Mutating a minibinder against a DUF6694 family lipoprotein

Our target is a DUF6694 family lipoprotein from Alcanivorax, with this sequence: MKGCVRLLFMMVALWLAGCAGPRIDGTSEESLLQTIDQVRASLPEDLHSQFNEALMLVAFSQIGQEYVAATSPEELAAAAEQVRSGLDSLSANQILRQARAIRAREQKMKSRESHRETP

We start from this 65-residue minibinder: MNIIQKFNFLMGLAAKAVEAKENGDKKALREVKYDAIRFYEELIEEDNEDDETILEQIEKLIETI

Folding the sequences together gives this model.
């Protein structure tokens, strides 16, 4: 059942949605792992290392530090779901942008704690 | 080990720590701590620039255990 009309419709739909590039599918662990590879591959190779670090920064920002303090399987399972949900639907550029924002917020907090902003 | 395998390994260590805490198994918790320290040391030796966040999270796990 491979009609030319179905193929053409699929190609047009991909063009309209594909302008944003591939996105993370966080609806399952398997789809998450597969689409992470696809999303990373959408970047030039010289950005793959930066993407890997950005991905980790964004992933852990979804759950904060509470996953290390978890005392029950339910708490840890909730943290894992938050990671998948928070990554879901993100493109490579969105992940890079979010990581940049997280780093900027962390630098602001460090500057305020040091009080070096007051001459 | 790729970055996803590192993430999964760390989450596996966290799961073992949760189980040990729930069971009151101090020996198992010490074993998780040693495994986390070994993992940390292996990543430091590998010296990949994209491991910064993973290394920080291993440190936090070790400190919590």
């Amino acid at each position: 059942m491979k009609g030319c009309v179905r193929l053409l419709f699929m190609m047009v739909a991909l063009w309209l949605a594909g302008c944003a590039g591939p996105r993370i599918d966080g609806t399952s662990e398997e789809s998450l792992l597969q689409t992470i590879d696809q999303v990373r591959a959408s970047l030039p190779e010289d950005l793959h290392s930066q993407f890997n670090e950005a991905l980790m920064l964004v992933a852990f920002s979804q759950i904060g530090q509470e996953y290390v303090a978890a005392t029950s399987p339910e708490e840890l399972a909730a943290a894992a779901e938050q990671v998948r949900s928070g990554l879901d639907s993100l493109s490579a550029n969105q992940i890079l942008r979010q990581a940049r924002a997280i780093r900027a917020r962390e630098q602001k907090m460090k500057s305020r704690e040091s009080h070096r902003e007051t001459p | 080990m790729n970055i996803i395998q590192k993430f999964n390994f760390l989450m596996g260590l966290a799961a073992k720590a949760v189980e040990a805490k729930e069971n009151g198994d101090k020996k198992a918790l010490r074993e998780v701590k040693y495994d986390a320290i070994r993992f940390y040391e292996e990543l430091i030796e590998e010296d990949n620039e994209d491991d910064e966040t993973i290394l920080e999270q291993i440190e936090k796990l070790i400190e919590t255990i």

Every structure and binding outcome here is a computed prediction, not a measurement.

The first mutant is Leu61→Ser, in the binder's third helix, and its predicted recognition of the target is far poorer. Leu61 rests against the target's Val68, and with serine there is no reliable model of the complex. A small polar side chain is probably a poor replacement in that hydrophobic contact.

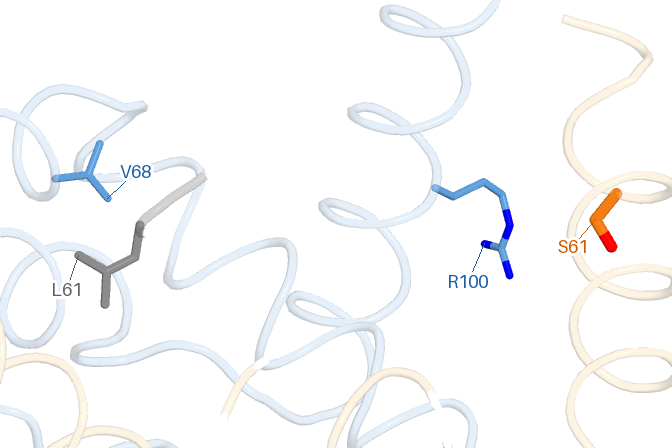
Leu61→Ser is overlaid on the earlier pose, with the old side chain gray, the new one orange, and target Val68 and Arg100 blue. Only one of the repeated predictions is pictured each time, with dashes for its possible hydrogen bonds; a bond that most other predictions lack is treated as absent in the text.

Next we pair Asn8→Thr, in the first helix, with Glu52→Ala, in the third. The predicted outcome is a greatly destabilized complex. Asn8 only grazes the target's Glu29, while Glu52 sits near the target's Glu53, another negative charge. The mutant cannot be placed with confidence, and those modest contacts don't explain why.

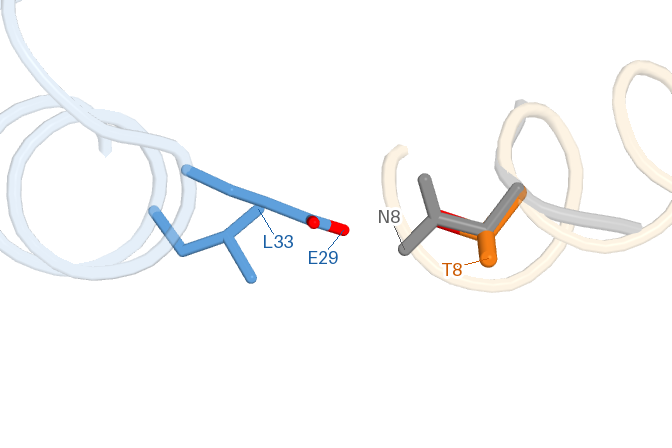
Asn8→Thr is overlaid on the earlier pose beside target Glu29 and Leu33.

Against the target, the mutant with Ile3→Thr and Asp47→Gly is predicted to perform far worse than the starting design. Threonine keeps isoleucine's contacts with target Asn52 and Met56, and loop position 47 has no lasting contact either way. Elsewhere, binder Ala14 gains target Tyr67, but binder Thr53 and Gln57 lose their packing against target Phe60 and Tyr67, respectively. Either mutation might be shifting how the helices sit.

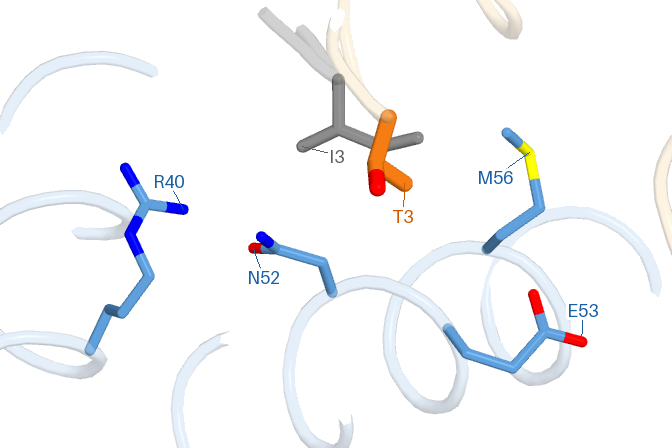
Ile3→Thr is shown with target Arg40, Asn52, Glu53 and Met56.

With Ala14→Met, in the first helix, predicted recognition is poorer. Alanine touches the target's Leu76, whereas the longer methionine reaches the target's Tyr67 instead. A compact side chain seems to fit this spot better.

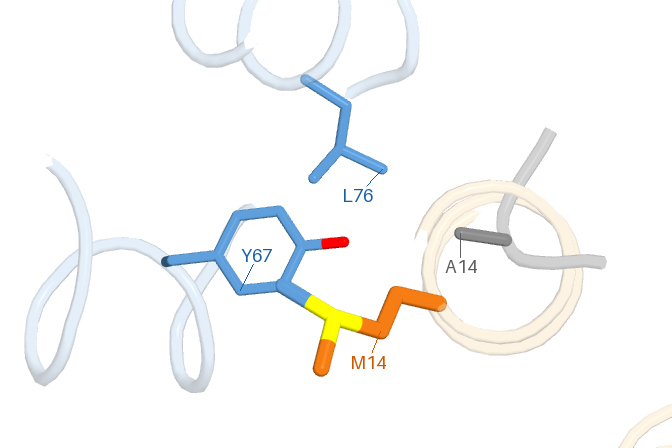
Ala14→Met is shown with target Tyr67 and Leu76.

One helical turn away, Leu10→Met is predicted to destabilize the complex. Position 10 trades the target's Phe60 for Tyr67, and binder Glu22 loses touch with target Pro73. Branched leucine may cover the Phe60 ring better than flexible methionine can. We stay with the starting design.

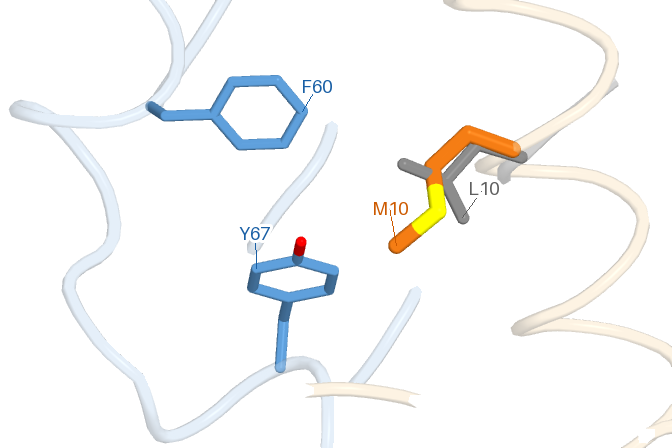
Leu10→Met is shown with target Phe60 and Tyr67.

Further along that helix, Val18→Ala is predicted to perform far better than the starting design. Valine meets the target's Ala70, Ser72 and Pro73; alanine lies along the loop of Ala70, Thr71 and Ser72. Binder Ala14 now reaches target Tyr67, binder Lys21 reaches target Thr71, and binder Glu22 moves from target Pro73 to Ser72. Removing bulk probably lets the helix settle against the loop. This becomes the best design so far.

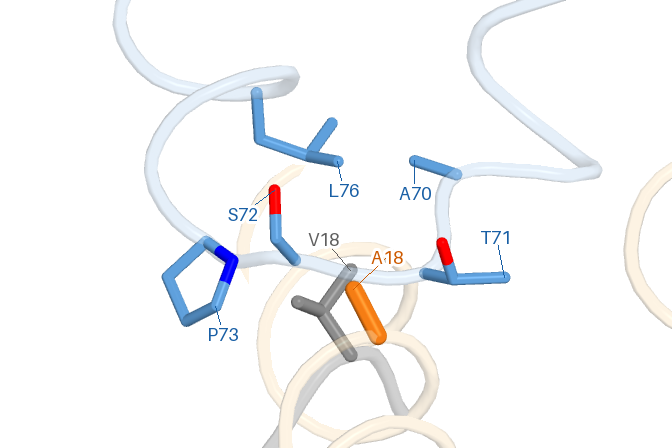
Val18→Ala is shown with target Ala70, Thr71, Ser72, Pro73 and Leu76.

When we add Asp51→Asn and Lys60→Leu in the third helix, predicted recognition is better. Position 51 only brushes target Glu53, before and after. Leu60 keeps lysine's contact with target Gln65 and adds Val68, a natural hydrophobic partner. Binder Ala15 gains target Leu76, and binder Thr64 gains target Ala69 while losing a hydrogen bond to the Val68 backbone. Binder Lys21 also leaves target Thr71. Leucine offers a plausible explanation, but we can't separate the mutations, and both go forward.

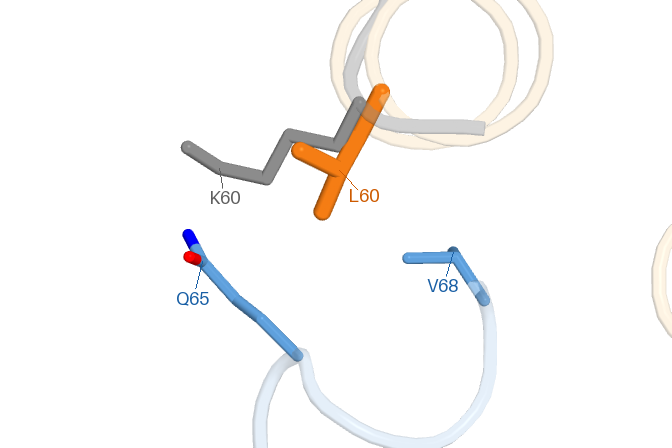
Lys60→Leu is shown with target Gln65 and Val68.

For Gln57→Tyr with Thr64→Trp, the predicted outcome is a much less stable complex. Gln57 lies against target Phe60 and Tyr67 and hydrogen-bonds to the latter, while Thr64 covers target Val68 and Ala69. The mutant has no dependable pose. Large aromatic rings may crowd this face of the third helix, though either one could be responsible.

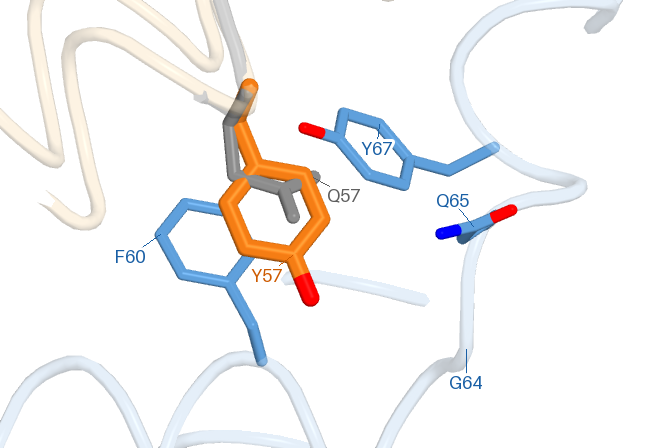
Gln57→Tyr is overlaid on the earlier pose with target Phe60, Gly64, Gln65 and Tyr67.

The mutant combining Glu52→Asp and Leu60→Met is expected to perform far worse than the best design so far. Aspartate withdraws from target Glu53, and methionine keeps target Gln65 and Val68. Some contacts appear elsewhere, including hydrogen bonds to target Ser49 and the Val68 backbone, but binder Phe7 loses target Val83 and binder Ala15 loses target Leu76. That hydrophobic packing may matter more than the gains.

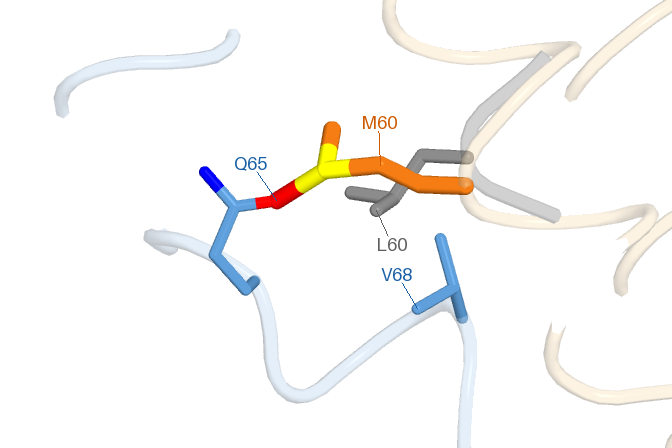
Leu60→Met is shown with target Gln65 and Val68.

With Ala18→Thr and Leu60→Asn, predicted recognition is much poorer. Threonine hydrogen-bonds to the backbone of target Ala70 but gives up Ser72. Asparagine loses target Val68 and scarcely reaches Gln65, and binder Thr64 loses target Ala69. Renewed bulk at 18 and a polar side chain at 60 could both contribute.

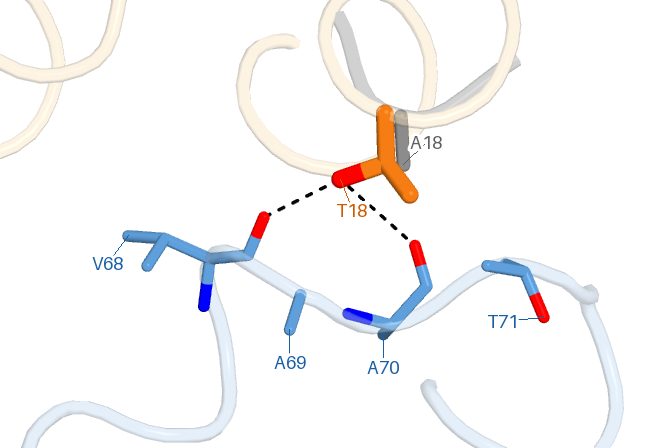
Ala18→Thr is shown with target Val68, Ala69, Ala70 and Thr71, the old binder overlaid on the new pose.

Ala18→Tyr, on its own, is predicted to destabilize the complex severely. Alanine's fit against the target loop from Ala70 to Ser72 gives way to an uncertain binding arrangement. Taken with valine and threonine, this suggests that the loop leaves room for little more than a methyl group.

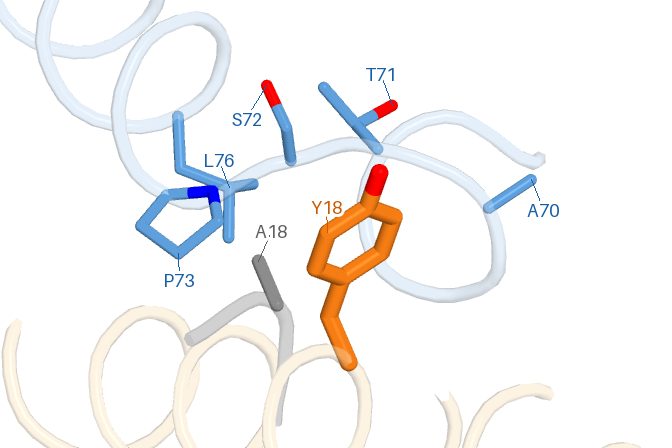
Ala18→Tyr is shown with target Ala70, Thr71, Ser72, Pro73 and Leu76.

Now take Glu22→Gln with Ile54→Leu, which is predicted to perform better than the best design so far. Glutamine keeps the contact with target Ser72 while removing a negative charge near target Glu74. Leucine, like isoleucine, sits against target Met56 and Phe60. The gain could come from less repulsion, a better hydrophobic fit, or both. We carry both mutations forward.

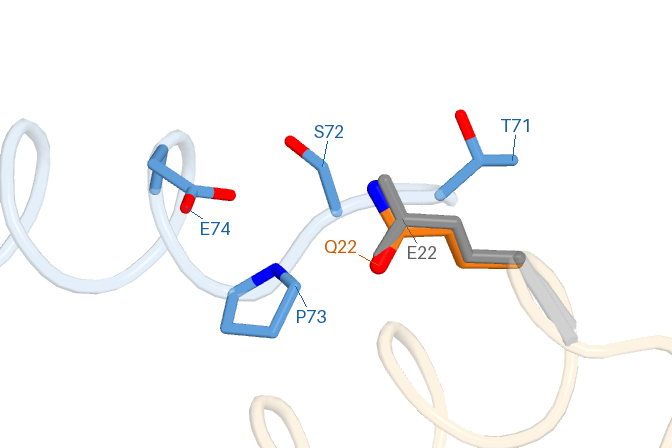
Glu22→Gln is shown with target Thr71, Ser72, Pro73 and Glu74.

Leu61→Ser comes up again in this background, and predicted recognition is far poorer. This time we can inspect the contacts. Where leucine pressed against target Val68, serine only skims Tyr67 and Val68, and binder Thr64 loses target Ala69. That supports the idea that position 61 needs hydrophobic bulk.

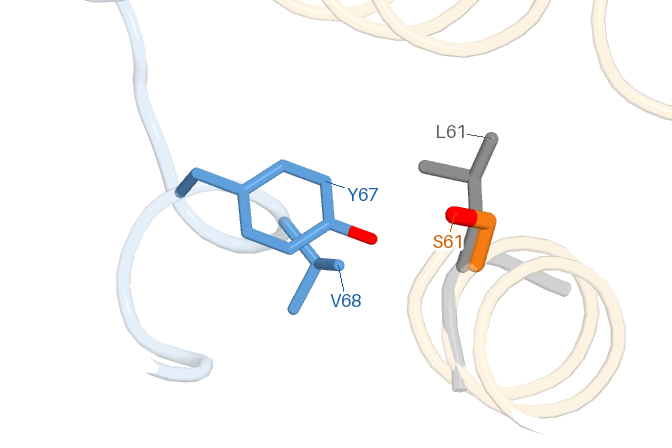
Leu61→Ser is shown with target Tyr67 and Val68.

For Lys21→Met with Gln22→Thr, the computed outcome is a strongly destabilized complex. Lys21 by now donates a hydrogen bond to the backbone of target Val68, which methionine's side chain cannot do. Thr22 loses target Ser72 and hardly meets Thr71. Binder Ala15 also loses target Leu76, and binder Ala18 loses target Ala70 and Thr71, so this end of the helix appears to loosen.

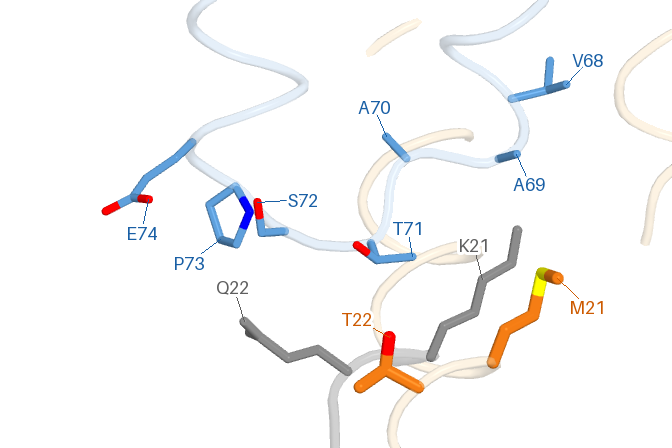
Lys21→Met and Gln22→Thr are shown with target residues Val68 through Glu74.

Glu52→Ala alone is predicted to perform about on par with the best design so far, and is not kept. Alanine removes the like charge beside target Glu53 and makes only glancing contact, so that repulsion seems to cost little. This points toward Asn8→Thr as the trouble in the earlier pair, although the background has changed.

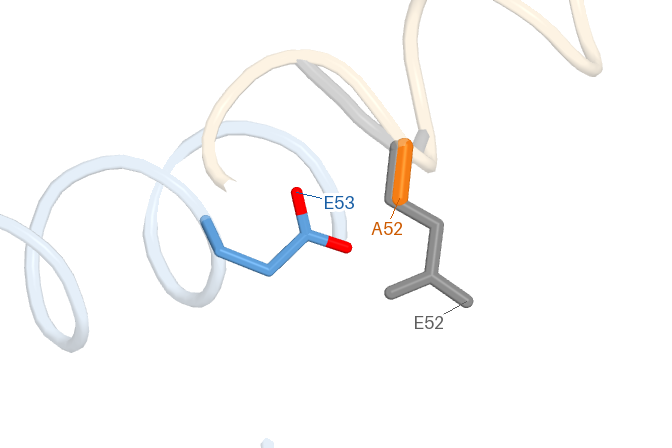
Glu52→Ala is shown with target Glu53.

In the mutant with Phe7→Val and Leu54→Val, predicted recognition is far poorer. Phe7 and Leu54 converge from separate helices on target Met56 and Phe60, and Phe7 also reaches target Val83. No trustworthy pose emerges with the valines, which are probably too short, together, to cover this hydrophobic patch.

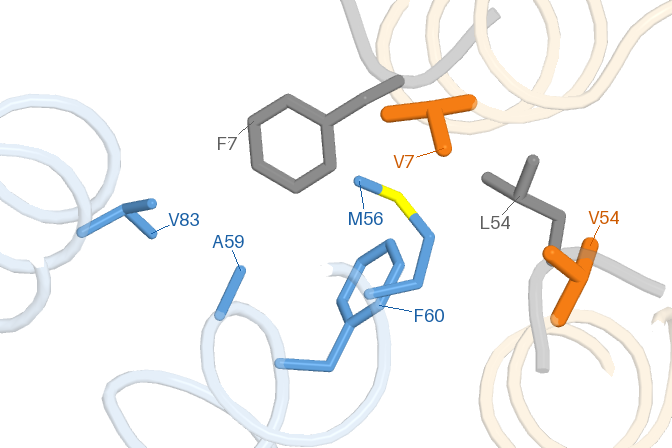
Phe7→Val and Leu54→Val are shown with target Met56, Ala59, Phe60 and Val83.

The best design overall therefore carries Val18→Ala, Glu22→Gln, Asp51→Asn, Ile54→Leu and Lys60→Leu. It is predicted to bind far better than the start, with a confidently modelled interface. Here is its sequence: MNIIQKFNFLMGLAAKAAEAKQNGDKKALREVKYDAIRFYEELIEEDNEDNETLLEQIELLIETI

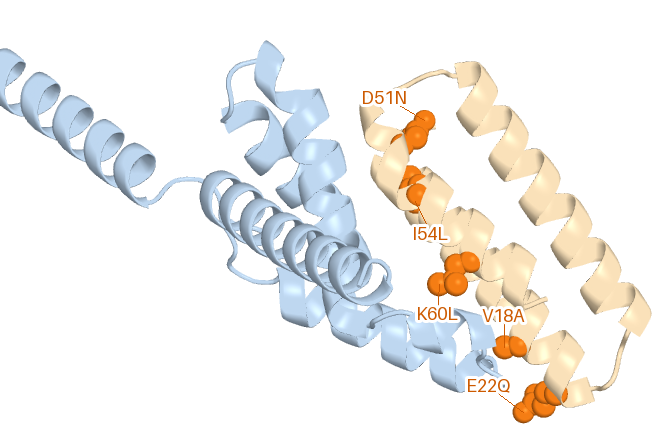
The final complex has the target in pale blue, the binder in pale orange, and the mutated side chains as orange spheres.

So what does this target want? The predictions favor substantial hydrophobic side chains over its Met56 and Phe60, supplied by binder Ile3, Phe7, Leu10 and Leu54, and over its Val68, supplied by binder Leu60 and Leu61. They favor alanine at binder position 14 and, most clearly, at 18, facing the target's loop. Around that packing, the favored design has hydrogen bonds from binder Asn8, Lys21, Asp50, Thr53 and Gln57 to target Glu29, the Val68 backbone, Asn52, Glu53 and Tyr67, respectively, and a neutral Gln22 near target Glu74.

On the binder, the predictions argue against bulk at 18, methionine at 10 or 14, and serine at 61. From paired mutations only, they also discourage shrinking 7 and 54, putting aromatic rings at 57 and 64, replacing Lys21 and Gln22 with methionine and threonine, and exchanging Leu60 for methionine or asparagine.